A minibinder against a Herbaspirillum dodecin domain-containing protein

Our target is a dodecin domain-containing protein from Herbaspirillum: MNERKLDNSNTYKIIEVVGSSPNSSDDAIRNALADVVKTVKHVDWFEVTQCRGHVENGSIGHFQVGLKIGFRVEA

We start from this 72-residue minibinder: SEEAMRARNALADAVIREVAENSGEEIDVPLRAGEGTYTIDLVSKRGVARLEVSKGLPIPDVLRLVREALAQ

Structure prediction before any mutation:
């Protein structure tokens, strides 16, 4: 047993992703998180950096949300 | 905060829907939060119209500004 495992300090990495949904910005976030957790362990937090939409012919193509996602790195 | 994120998402969605309902053009609609304001861009082949609105402005008032910008 080593001393580093006894404290609450953690190291995190941050990745940037864009979530997308035809339904809403909230759904775009859920889609992105669902996809990221398939390959990234210990996802802990996220931050929305931008919302945007593409509009064409009186219709919404997609709602898109830029995210920073933080995950813990194992010691 | 989560409350601030939800407010931004709700405004963004409302603006994007309003643009779709009030224009037949191809428009990209980025929205960013700043200190006390939102920046909303209407990006089309005609150029960029930029709205900066107070975070305290009610959604119906923001949508009216968006409609006015689309009409120009």

The site centers on a target strand that includes Val48, Cys51, Gly53 and Val55, with Ser25, Ile60 and Phe63 nearby. The binder pairs its first strand with that strand through backbone hydrogen bonds and lays its first helix alongside. Every structure here is modelled, and every verdict on binding is a prediction drawn from that modelled interface, with nothing measured. At each step, a script makes one or more swaps in the best design so far, which we call the parent.

1. We begin with binder Ala20 to Val, and predicted affinity falls. In the parent, this helix alanine rests against target Val55 and Ser59. The variant cannot be placed reliably on the target, so we can only infer that a branched side chain needs more room than this spot offers.

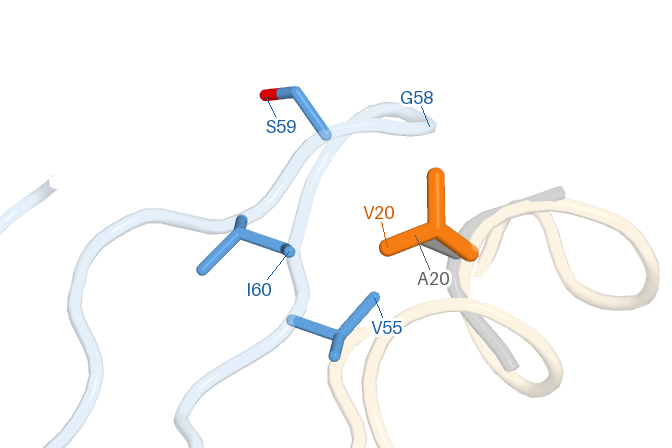
Ala20 to Val near target Val55, Ser59 and Ile60, with the old side chain gray, the new one orange and target residues blue. Each close-up shows one of several predicted models, with close polar atoms joined by dashes; the text counts only contacts that most of the models share.

2. Next come Asp28 to Ala and Val29 to Tyr, both in the binder's strand. The calculation strongly disfavors the pair. Asp28 normally hydrogen-bonds to target His54, while Val29 pairs its backbone with target Gly53. No trustworthy complex emerges, and the cause could be the missing carboxylate, the bulky ring or both.

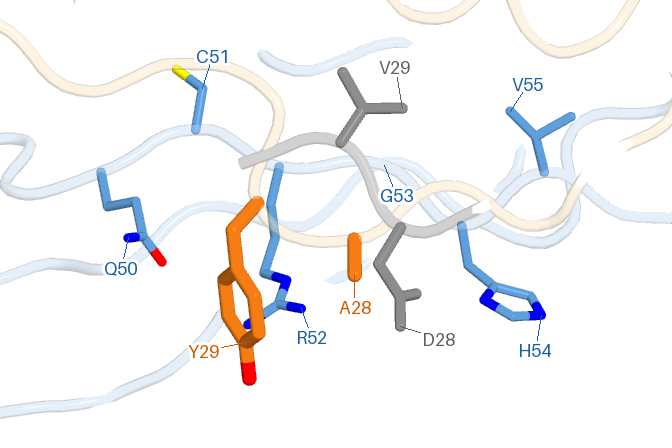
Asp28 to Ala and Val29 to Tyr, overlaid on the parent's pose along target Gln50 through Val55.

3. Changing binder Asp13 to Pro gives a far poorer predicted binder. The aspartate hydrogen-bonds to the backbone and side chain of target Ser25 and lies against target Phe63. The variant's placement is uncertain, but proline cannot supply those bonds and tends to distort a helix, so it probably pays on both fronts.

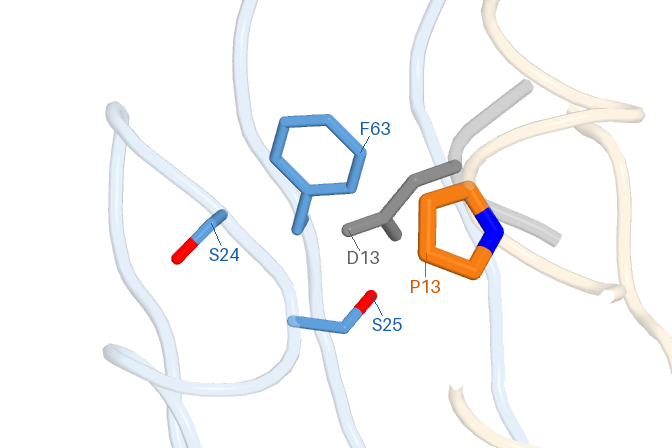
Asp13 to Pro beside target Ser24, Ser25 and Phe63.

4. With binder Glu26 to Asp and Arg32 to Tyr, predicted affinity holds about level, and we keep the parent. The shorter loop residue trades a hydrogen bond with target His54 for one with the backbone of target Asn57. On the strand, tyrosine keeps the contact with target Gln50 and adds a hydrogen bond to it. Notice that new bonds need not add up to a gain.

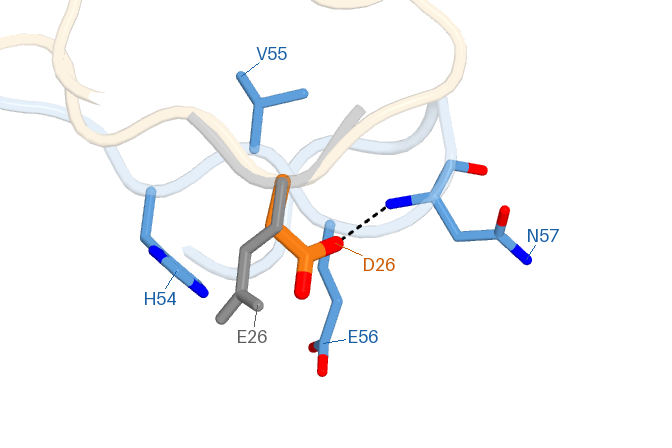
Glu26 to Asp near target His54, Glu56 and Asn57.

5. Ala12 to Lys, in the binder's helix, is expected to reduce affinity sharply. Alanine's methyl group sits against target Cys51, whereas the lysine variant finds no dependable binding position. A long, charged side chain is probably hard to accommodate where the helix comes this close to the target.

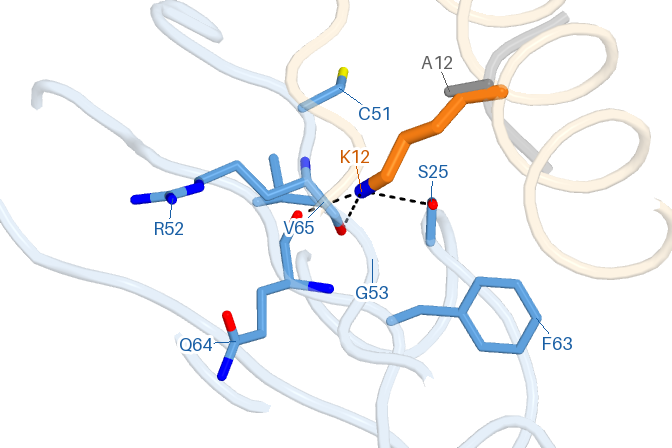
Ala12 to Lys among target Ser25, Cys51, Phe63 and Val65.

6. Now take binder Arg32 to Gln, which the calculation treats as roughly neutral. Arginine lies against target Gln50, while glutamine only grazes that residue and its neighbor Thr49. The original contact seems to contribute little.

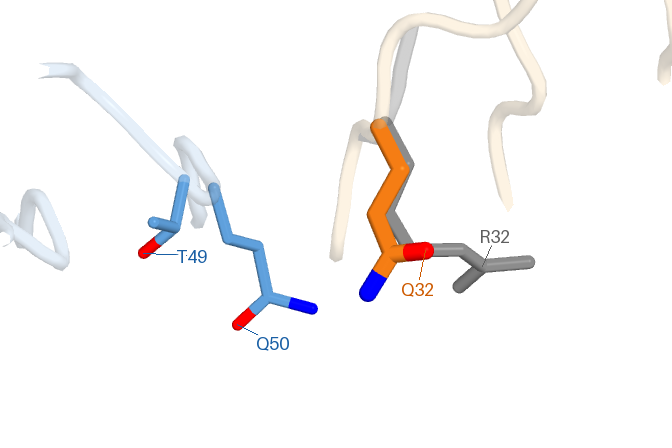
Arg32 to Gln beside target Thr49 and Gln50.

7. At the same binder position, Arg32 to Glu leaves predicted affinity essentially unchanged. Glutamate touches target Gln50 and hydrogen-bonds to it, while binder Ile16 loses contact with target Arg52. Since even a charge reversal makes so little difference, position 32 looks permissive.

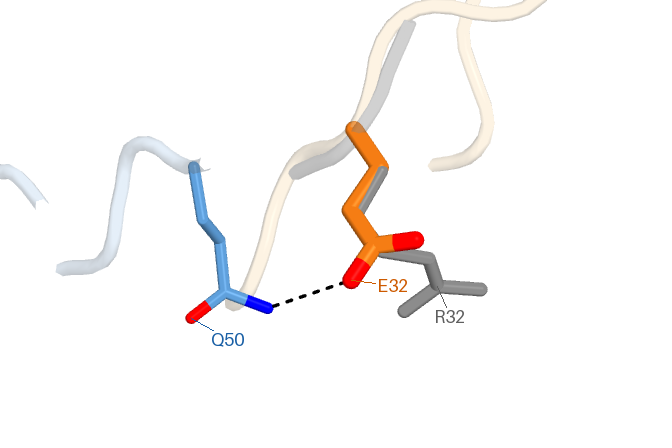
Arg32 to Glu beside target Gln50.

8. In the binder's helix, Arg8 to Val and Arg17 to His together make a poorer predicted binder. Valine gives up arginine's packing and backbone hydrogen bond at target Val48 and scarcely reaches target Cys51. Histidine stays against target Ile60 and Phe63 but lacks the bond to the backbone of target Asn23. Binder Ile16 and Arg32 also shed contacts. Shorter reach is a plausible cause, though we cannot assign it to either swap.

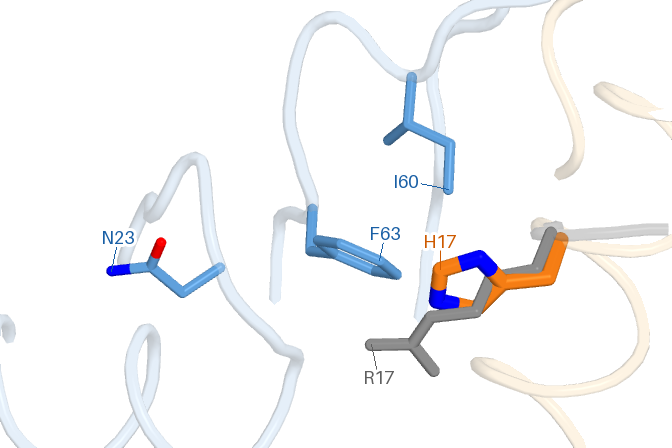
Arg17 to His near target Asn23, Ile60 and Phe63.

9. This step combines binder Ala12 to Lys with Pro30 to Glu, and predicted affinity falls. Lysine keeps the contact with target Cys51 and hydrogen-bonds to target Ser25 and the backbones of Arg52 and Gln64. On the strand, glutamate settles against target Arg52, which proline only brushes. However, binder Arg8 loses its bond to target Val48, and other packing goes too. The drop is smaller than with lysine alone, suggesting that Glu30 partly compensates.

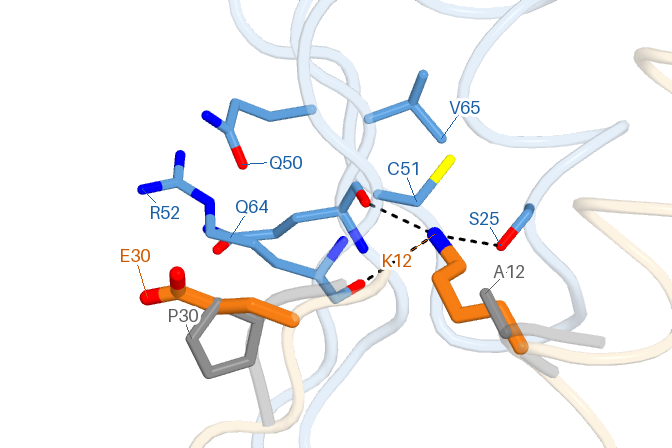
Ala12 to Lys and Pro30 to Glu with target Ser25, Cys51, Arg52 and Gln64.

10. Binder Ala20 to Leu is strongly disfavored by the calculation. Alanine's fit against target Val55 and Ser59 gives way to a complex too uncertain to interpret. Leucine is larger than valine and fares worse, which supports the idea that space is tight at this point on the helix.

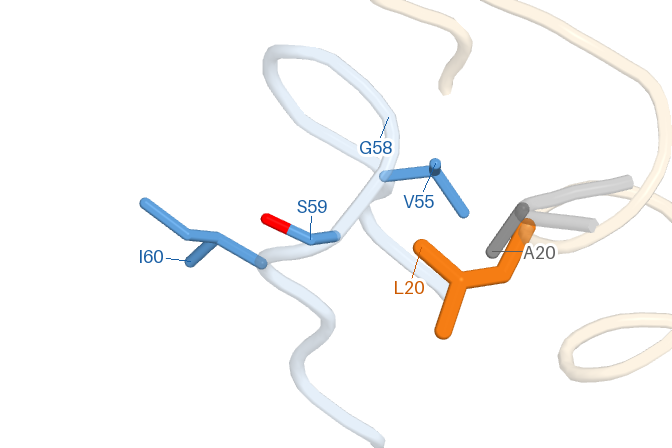
Ala20 to Leu near target Val55, Ser59 and Ile60.

11. Swapping binder Ile16 to Met is expected to reduce affinity. From the helix, both side chains touch target Arg52, Gly53, Ile60 and Phe63, so the contacts do not explain the difference. Perhaps the stiffer, branched isoleucine fills this patch better than flexible methionine does.

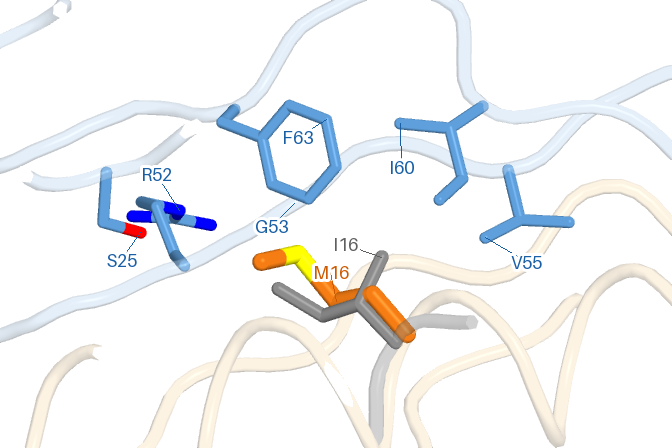
Ile16 to Met among target Arg52, Gly53, Ile60 and Phe63.

12. With Leu31 to Asp in the binder's strand, predicted affinity falls steeply. The leucine's backbone pairs with target Cys51, and the variant has no reliable docked arrangement. A backbone bond still depends on the residue holding its shape: aspartate is a poor strand former, and it may also bring charge into nonpolar surroundings.

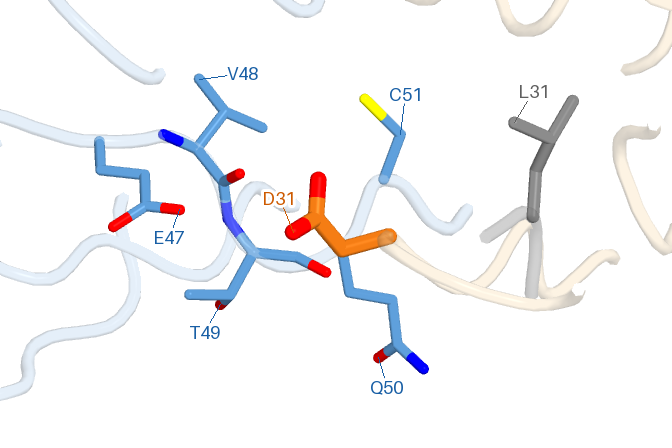
Leu31 to Asp, overlaid on the parent's pose beside target Glu47 through Cys51.

13. Binder Val19 to Ile yields a poorer predicted binder. Either helix residue leans on target Val55, and binder Met5 even gains a contact with target Ile29. Nothing in these contacts accounts for the loss.

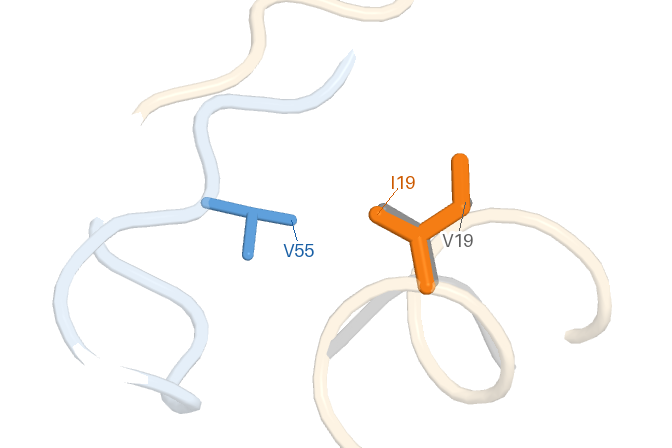
Val19 to Ile beside target Val55.

14. Staying in the binder's helix, we change Asp13 to Ser and Val19 to Ala. The combination is expected to reduce affinity greatly. In the parent, the aspartate bonds to target Ser25 and the valine touches target Val55; the variant's contacts cannot be trusted. Both replacements are shorter and may fail to reach their partners, but their effects cannot be separated.

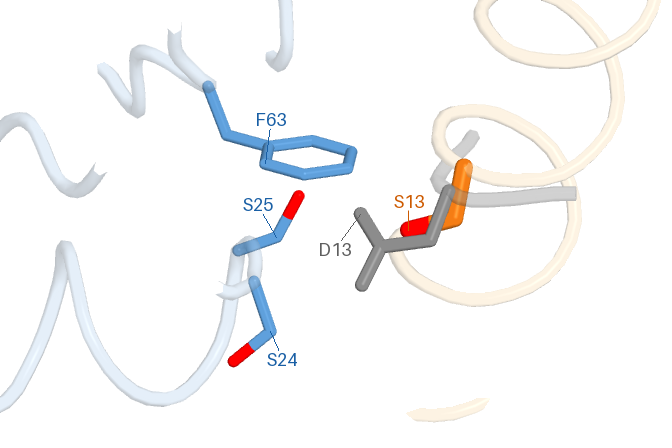
Asp13 to Ser beside target Ser24, Ser25 and Phe63.

15. Binder Asn9 to Val and Glu26 to Ile give about as good a predicted binder as the parent, which stays. On the helix, valine still touches target Ser25 but drops the hydrogen bond to target Asp26. In the loop, isoleucine loses the bond to target His54 and removes a negative charge near target Glu56. Binder Asp28 switches from target His54 to a salt bridge with Arg52, and some packing on target Val55 disappears. Gains and losses may cancel.

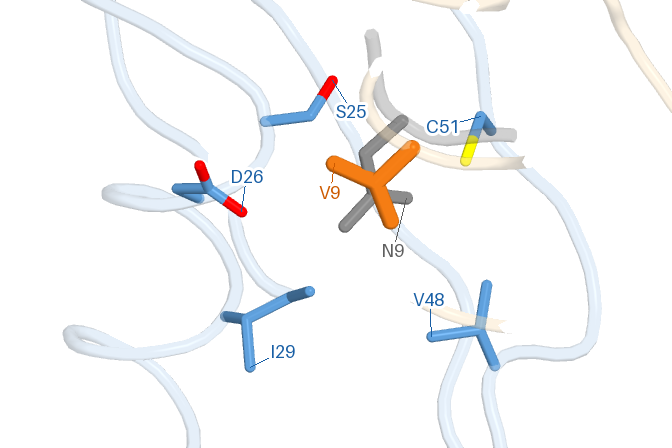
Asn9 to Val near target Ser25, Asp26, Ile29 and Val48.

16. Now we pair binder Asn9 to Leu with Val29 to Ile. Predicted affinity rises, and both swaps enter the parent. Position 9 leaves target Ser25 and Asp26 for the nonpolar target residues Ile29 and Val65. The binder's own Ile29 keeps the backbone bond to target Gly53 and also reaches target Val55. Binder Ile27 joins it there as Val19 lets go, and binder Gly24 gains a backbone bond with target Asn57. Better nonpolar packing and longer backbone pairing may explain the gain, but neither swap can claim it alone.

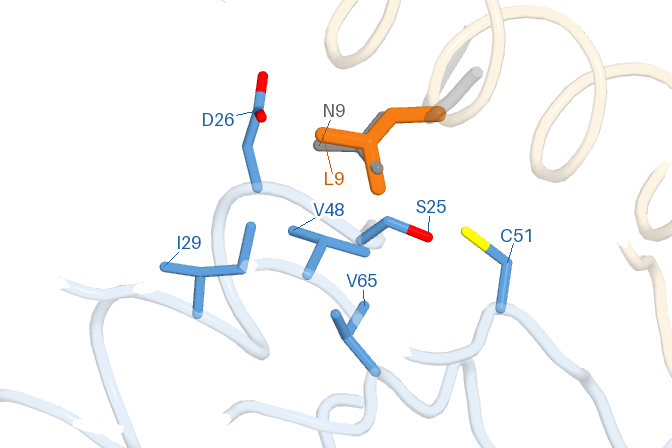
Asn9 to Leu near target Ser25, Asp26, Ile29 and Val65.

17. From this new parent, binder Ile29 to Tyr produces a far poorer predicted binder. Isoleucine pairs with target Gly53 and rests on target Val55, whereas the tyrosine variant cannot be positioned with any certainty. The ring is probably too large for the seam between the strands. Here it acts alone, so it may also account for much of the loss in step 2.

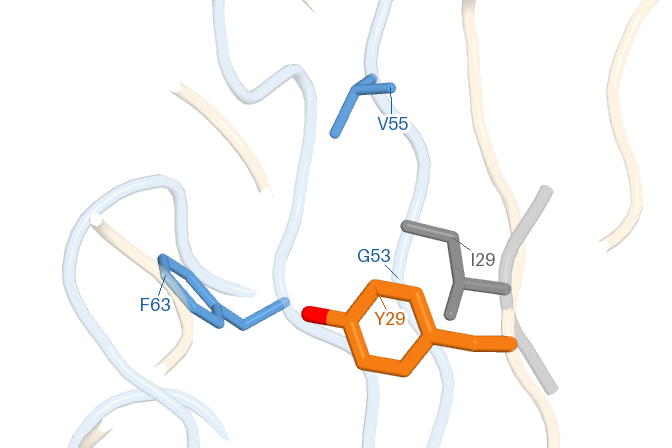
Binder Ile29 to Tyr, overlaid on the parent's pose near target Gly53, Val55 and Phe63.

18. One residue along, binder Pro30 to Tyr is favored by the calculation and is carried forward. Both residues lie against target Arg52, and binder Glu26 loses its bond to target His54, so the contacts offer no clear reason. Tyrosine generally suits a strand better than proline does, and its ring may give the arginine a broader surface to rest on.

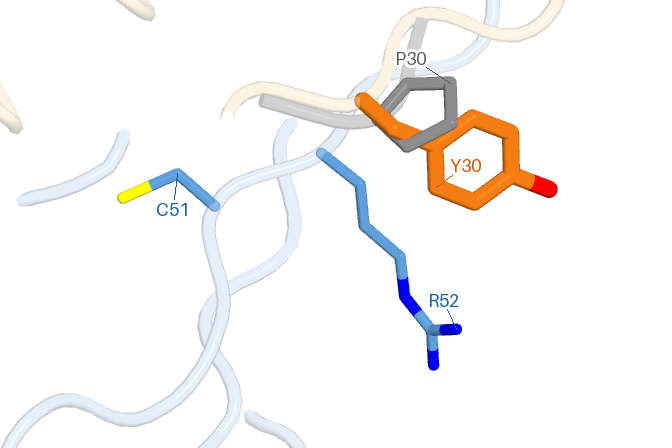
Pro30 to Tyr beside target Cys51 and Arg52.

19. Back in the binder's helix, Arg8 to Phe is expected to enhance affinity, and we keep it. In this parent, arginine packs only against target Cys51, while phenylalanine spans target Val48, Gln50 and Cys51. Binder Leu31 also closes on Cys51, although binder Leu9 parts from target Val65. A broad nonpolar ring seems to cover a surface that the small valine of step 8 hardly reaches.

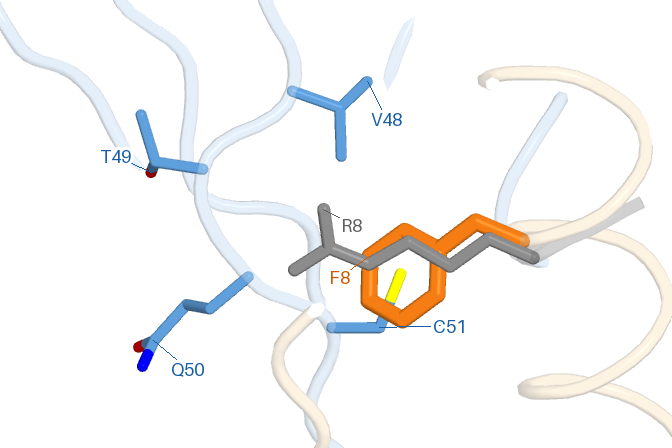
Arg8 to Phe near target Val48, Gln50 and Cys51.

The best design overall carries Arg8 to Phe, Asn9 to Leu, Val29 to Ile and Pro30 to Tyr. It is a far better predicted binder than our starting point, and its interface is modelled with confidence.

Here is its sequence: SEEAMRAFLALADAVIREVAENSGEEIDIYLRAGEGTYTIDLVSKRGVARLEVSKGLPIPDVLRLVREALAQ

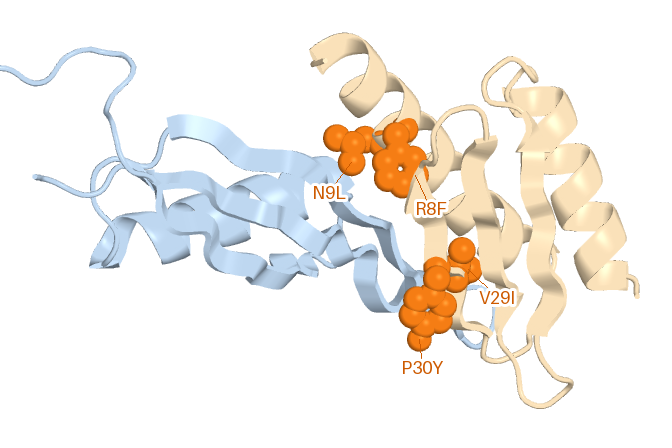
The final complex, with the target pale blue, the binder pale orange and side chains that differ from the start as orange spheres.

So what does this target want? The predictions favor a binder strand that pairs with its own, with binder Ile27, Ile29 and Leu31 bonded to the backbones of target Val55, Gly53 and Cys51, and binder Gly24 extending the pairing to target Asn57. Along the binder's strand, they favor a branched aliphatic residue at 29, tyrosine over proline at 30, and leucine over aspartate at 31. Position 32 tolerates either charge or none.

On the binder's helix, the predictions favor nonpolar cover around target Val48, supplied by Met5, Phe8 and Leu9, although that leucine is tested only together with binder Ile29. Further along, they favor keeping Asp13 for its hydrogen bonds to target Ser25, Ile16 against target Gly53, Ile60 and Phe63, and small alanines at 12 and 20. Binder Arg17 reaches the backbone of target Asn23, but its contribution is never isolated.

The binder changes to avoid, by these calculations, are added bulk at 12, 19 or 20, proline at 13, methionine at 16, tyrosine at 29 and aspartate at 31. Overall, the modelled site rewards larger nonpolar or aromatic side chains where there appears to be room, provided the close fit of the helix and the pairing of the strands are preserved.